# Substitutions in a nanobody designed against a four helix bundle protein

A methionine set among acidic side chains distinguished the helical site examined here, on a four helix bundle protein from the Bacteroidota/Chlorobiota group. Nothing was measured in the laboratory: all structures and effects on binding were computed.

Target sequence: MDDRFYTYSFEKLEVWQAARNFKKTIYQITRSFPKEEIFGLTSQIRRSVGSITSNLAEGSGRASDKERAHFTNIAYSSGLETIDHLITAFDLKYVSDEMYVELRIKLDEILNKLNSLYKYQIGRDENLKNLDK

Starting nanobody sequence: EVQLVESGGGLVQPGGSLRLSCTASGMLLNINSMGWYRQAPGNQRELAATISSGGSTLYADSVKGRFTISRDKNTVYLQMNSLKPEDTAVYYCHLSLTDEDGNWKLYWGQGTQVTVSS

Predicted structure:
């Protein structure tokens, strides 16, 4: 955290911090992809991994847990799209076997955390509805 | 600068157990994962087990239920139970970390031989 600035709630989310670091790694690894992929796979995977963090940030600005959960689910779907692009990168030999394993492990951890956050948000929404009765 | 020191290999009978250990030293800023790959004669190096900094584990299908990976700070362990001749290989400690510039770096140990034979 950069203490010089106000810290918004999404910056405190462990899953957002993990996704931010993973996004940086994807940007660095894709620098070594063939130049012909600049507007292809490189662009596509950078966009999908970026959507994980941006949807979590957008969700944190919503007023209800139902809306926050919707954006968490979109972030999860963007994570699945990132898996699809990683598989393509692996099939085309743009990443080594060992690097692919490391990337898949980290992304699986992020997806699990997104799933847990989603369940938490849905659970809060249901509890608030029940209390209002 | 980063060094990996492996130990615990050897000769064991089928059904036996071994415990591998690997200690990392040097500039260890942000460890992403530690683990073990293995290479049998004539084969490509393959993942055996890995554990992330978050505690998530991944095992090759061929070792699930028999091998257990664990980590204590900069040391990773592989408990190998119910060993089979097919587990005979050189086992390489593996380290993934993120350096000061944010680049992922992969490091390998020199390997330790595991031989499962009657």

Residues were numbered sequentially along each chain, without an antibody numbering scheme. Each step was made on the current lead and compared with it.

## Step 1: L58N

Binder L58, in CDR2, was replaced by polar asparagine. The leucine had no assignable partners, because the starting design could not be placed reliably on the target. The calculation disfavored the substitution. The variant's position was also uncertain, so no contact explained the result.

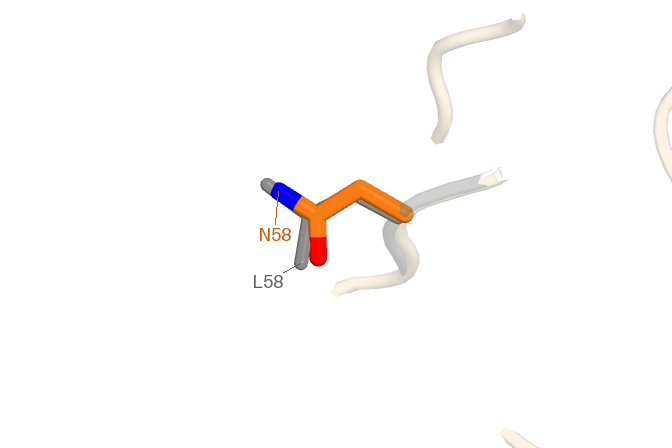
L58N, with the old binder laid onto the new pose and no target residue near enough to draw; close-ups show old side chains in gray, new ones in orange and target residues in blue. In every panel, a dashed line is a polar contact in that particular model; some don't hold up in repeat predictions, and the text doesn't count them.

## Step 2: S96D

In CDR3, binder S96, also without defined contacts, became aspartate. Predicted affinity fell. The complex remained unresolved, leaving the role of the added negative charge unclear.

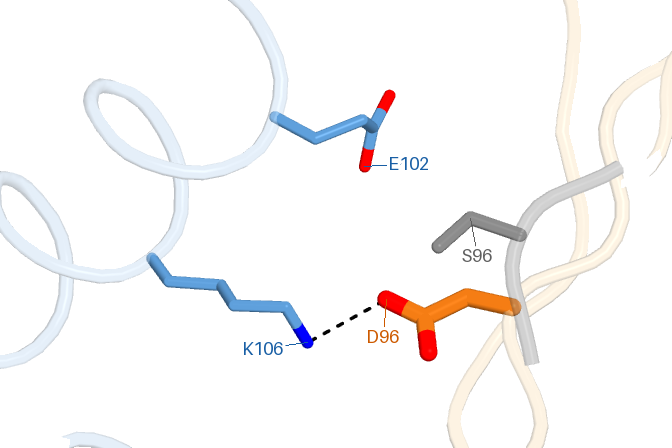
Binder S96D with target E102 and K106.

## Step 3: S33Y

Tyrosine replaced binder S33, a CDR1 residue with no established partner. The substitution was expected to hurt binding. No dependable arrangement emerged to show where the large ring would sit.

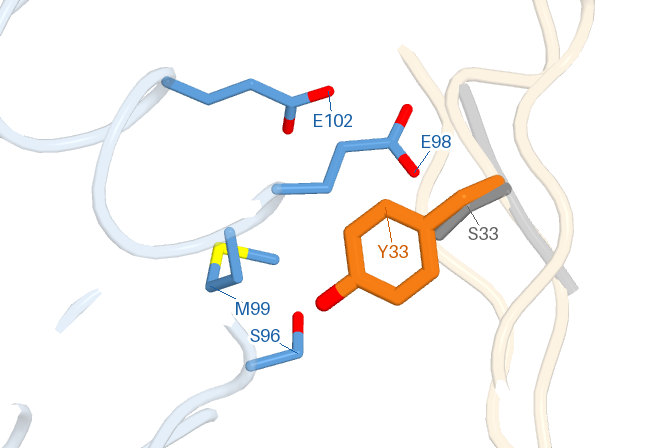
Binder S33Y with target S96, E98, M99 and E102, the old binder laid onto the new pose.

## Step 4: S52R

Binder S52, in CDR2 and with undetermined contacts, was changed to arginine. This was predicted to destabilize the complex. Although the site was rich in acidic residues, a positive charge here did not settle the nanobody onto it.

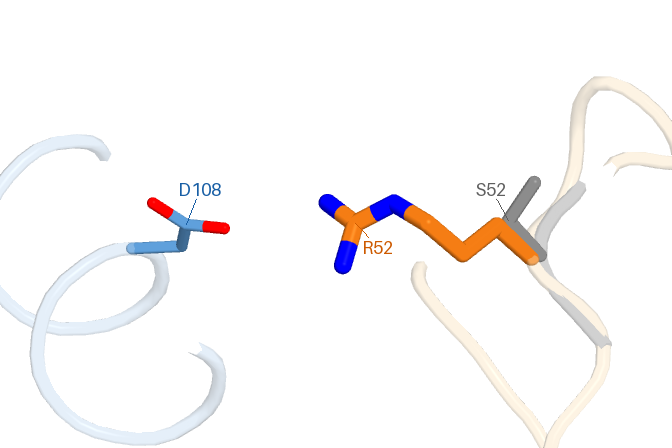
Binder S52R with target D108, the old binder laid onto the new pose.

## Step 5: S33A

Alanine removed the hydroxyl of binder S33, whose partners were still unknown. The variant was disfavored by the calculation. Its placement was too doubtful to support a structural explanation.

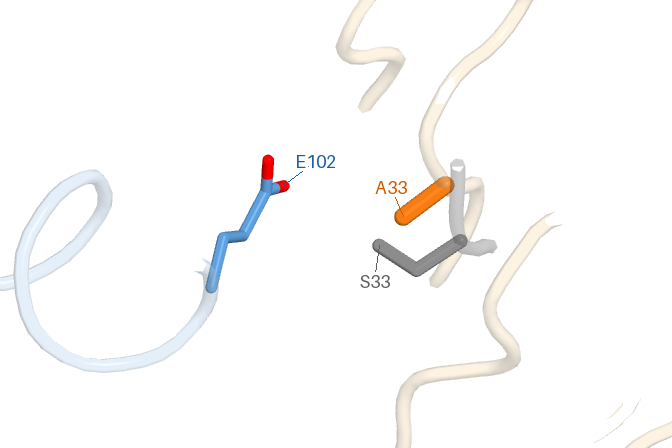
Binder S33A with target E102.

## Step 6: N103Y

Binder N103, a CDR3 residue with no assigned contacts, became tyrosine. Predicted affinity dropped. Exchanging the amide for an aromatic ring left the binding mode undefined.

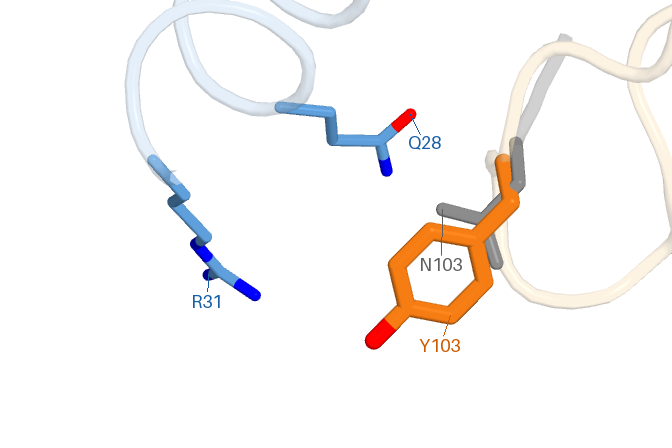
Binder N103Y with target Q28 and R31.

## Step 7: S52T and H94Q

Binder S52 became threonine, and H94 in CDR3 became glutamine; neither had a known partner. Together they were expected to hurt binding. No reliable interface appeared, and their effects could not be separated.

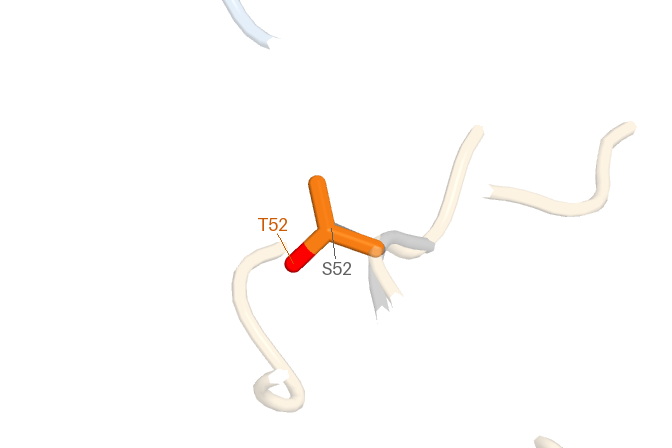
Binder S52T, with the old binder laid onto the new pose and no target residue near enough to draw.

## Step 8: S33N

Asparagine took the place of binder S33, still without defined contacts. The calculation disfavored it, and the nanobody's orientation stayed uncertain. Polarity alone apparently could not stand in for serine, and the starting design remained the current lead.

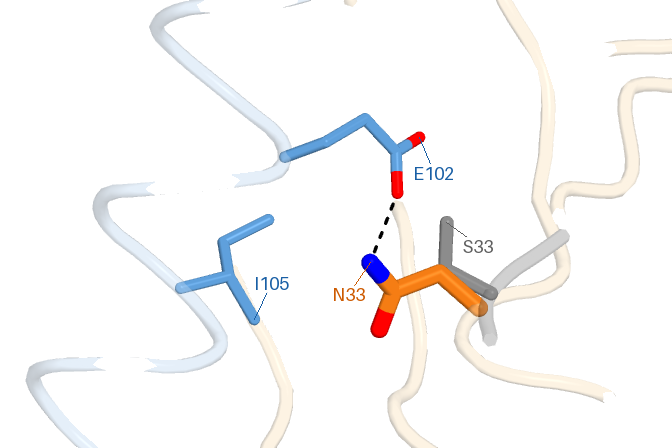
Binder S33N with target E102 and I105.

## Step 9: L106F

Binder L106, in CDR3 and with no established partners, was replaced by phenylalanine. Predicted affinity rose sharply, and the nanobody took up a well-defined position. F106 lay against target E98, M99 and E102. Its broad, rigid ring probably covered the methionine and the nonpolar stems of the glutamates better than leucine could. L106F was carried forward.

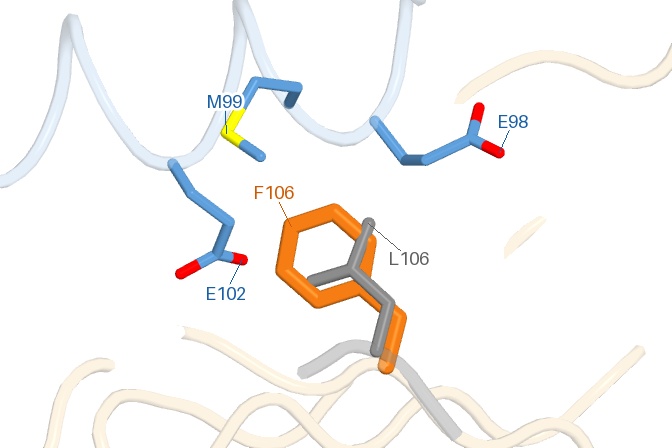
Binder L106F with target E98, M99 and E102.

## Step 10: S33L and N103D

Binder S33, now hydrogen-bonded to target E102, became leucine, while binder N103, hydrogen-bonded to target Q28, became aspartate. The pair was predicted to destabilize the complex and was not kept.

L33 rested against target E102 and I105 without the hydrogen bond, and D103 made no persistent contact. Binder S96 also lost its contact with target E102, as did F106 with target E98. The new packing probably failed to repay these losses, though neither substitution could be blamed alone.

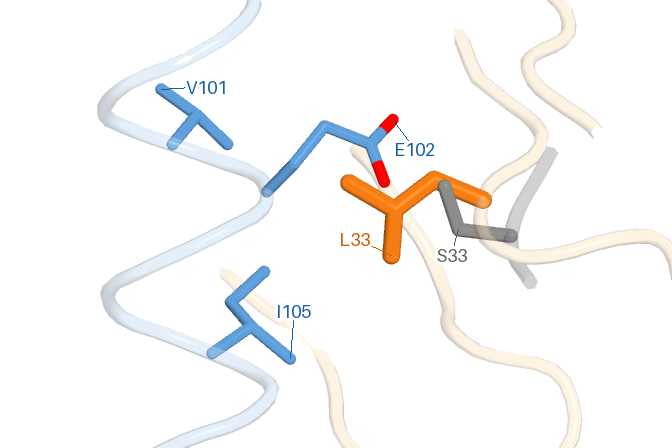
Binder S33L with target V101, E102 and I105.

## Step 11: S33H and S52E

Histidine replaced binder S33 and glutamate replaced binder S52. The serines had formed hydrogen bonds with target E102 and E109, respectively. Predicted affinity fell steeply, and the variant could no longer be placed with confidence. E52 may have been repelled by target E109, and H33 may have crowded a space suited to serine. The current lead was unchanged.

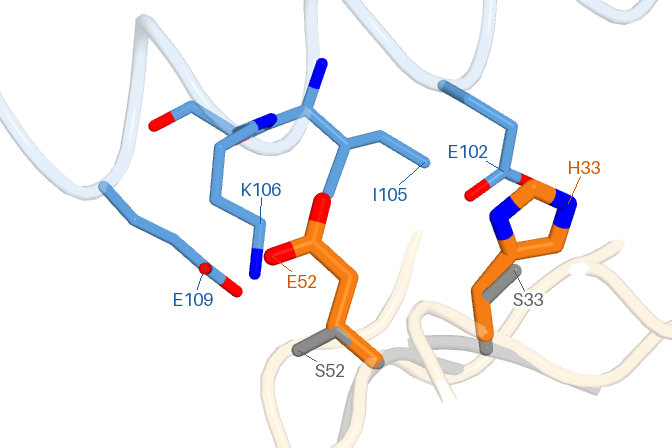
Binder S33H and S52E with target E102, I105, K106 and E109, the variant laid onto the earlier design's pose.

## Step 12: S96H and D101E

In CDR3, binder S96, which lay against target E102, became histidine. Binder D101, whose backbone hydrogen-bonded to target K24, became glutamate. The calculation strongly disfavored the combination, and it was dropped.

H96 kept the packing against target E102 and added a hydrogen bond to it, whereas E101 only grazed target K24. These contacts did not readily explain so large a penalty, although the larger side chains might have strained the loop.

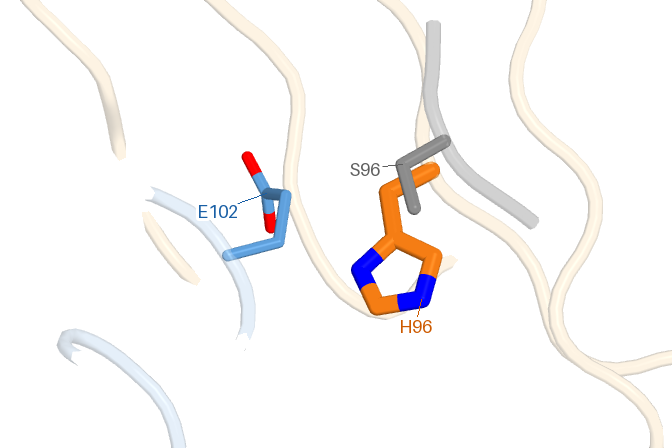
Binder S96H with target E102.

## Step 13: G102R and F106M

Binder G102, a CDR3 residue that brushed target K24 and Q28, became arginine. Binder F106, seated on target E98, M99 and E102, became methionine. The pair was expected to hurt binding severely and was not retained.

The defined binding mode disappeared. Methionine, like the original leucine, lacked the ring that seemed to anchor the nanobody. Replacing glycine could also have restricted the loop's backbone, so the cause was not isolated.

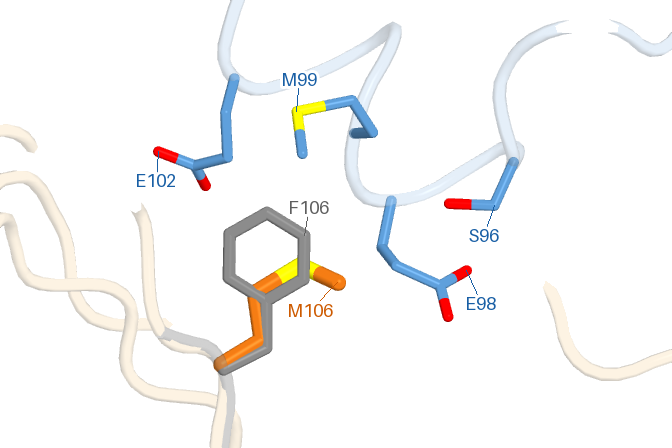
Binder F106M with target S96, E98, M99 and E102, the variant laid onto the earlier design's pose.

## Step 14: W104L

Leucine replaced binder W104, a CDR3 residue whose indole contacted target T25, M99, E102, L103 and K106. The substitution was predicted to stabilize the complex.

L104 touched only target T25 and L103, but contacts appeared elsewhere. Binder N32 in CDR1 packed against target K106 and hydrogen-bonded to it, and the backbone of binder E100 bonded to target K24. The smaller hydrophobic side chain may have let the surrounding loops settle closer to the helices. W104L joined L106F in the current lead.

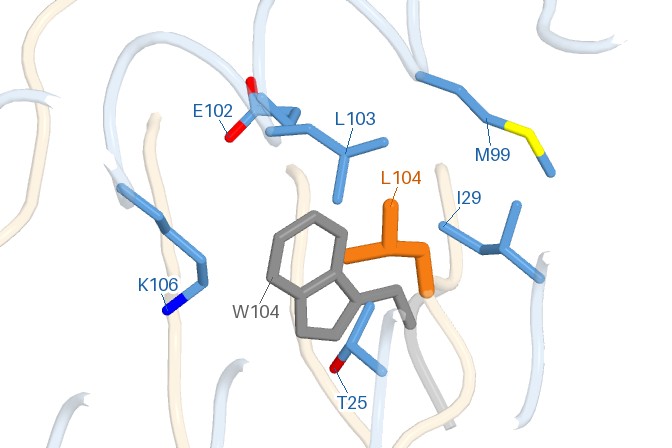
Binder W104L with target T25, I29, M99, E102, L103 and K106.

## Step 15: S56V and S96A

Binder S56 in CDR2, which lay against target E109 and hydrogen-bonded to it, became valine. Binder S96, resting on target E102, became alanine. The calculation favored the pair, and both were carried forward.

V56 gave up the hydrogen bond but contacted target I105 as well as E109, while A96 stayed against E102. Binder S52 also gained contact with I105. Binder N32 left target K106 to hydrogen-bond with the side chain and backbone of target E102, and framework residue Y37 of the binder lost contact with target E98. Better burial of I105 was a plausible reason for the gain, but neither substitution was tested alone.

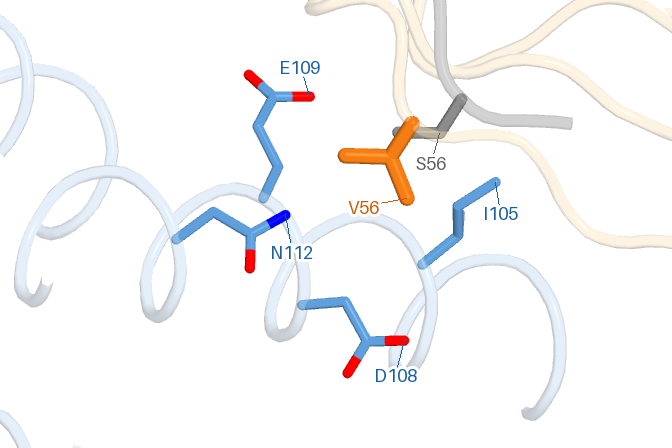
Binder S56V with target I105, D108, E109 and N112.

## The design carrying S56V, S96A, W104L and L106F

The design from step 15 was the best overall. The calculation favored it by a wide margin over the start, and its interface was predicted with confidence.

Final nanobody sequence: EVQLVESGGGLVQPGGSLRLSCTASGMLLNINSMGWYRQAPGNQRELAATISSGGVTLYADSVKGRFTISRDKNTVYLQMNSLKPEDTAVYYCHLALTDEDGNLKFYWGQGTQVTVSS

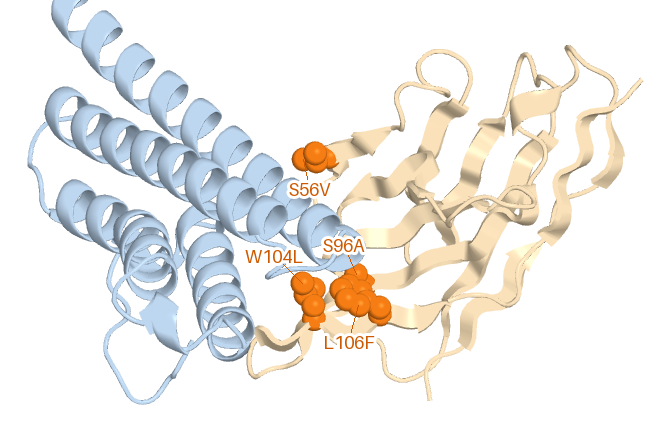
The whole final complex, with the target in pale blue, the binder in pale orange and side chains that differ from the start as orange spheres.

## What the predictions favored against this target

The predictions favored an aromatic ring at binder position 106, over target E98, M99 and E102. At position 104 they preferred leucine to the bulkier tryptophan; in the final complex it lay against target T25, M99 and E102. Valine at 56, beside target I105, and alanine at 96, against target E102, were favored as a pair. Framework residues L47 and W108 extended the packing to target V101 and E98, respectively.

Uncharged polar side chains appeared to suit the target's glutamates. Binder N32 and S33 hydrogen-bonded to E102, H94 to E98, and S52 and the G54 backbone to E109, while binder S53 bonded to target K106. Along the neighboring helix, the backbones of binder E100, D101 and G102 bonded to target K24, Q28 and T25, respectively, with binder N103 resting on Q28.

Every variant that replaced binder S33, S52 or N103 was disfavored, as were those with aspartate or histidine at 96, glutamate at 101 or arginine at 102. These cautions were less certain, because they came from paired substitutions or poorly defined complexes. Overall, the predictions favored keeping the ring at 106, compact nonpolar residues at 56, 96 and 104, and serines at 33 and 52, where added bulk or charge was best avoided.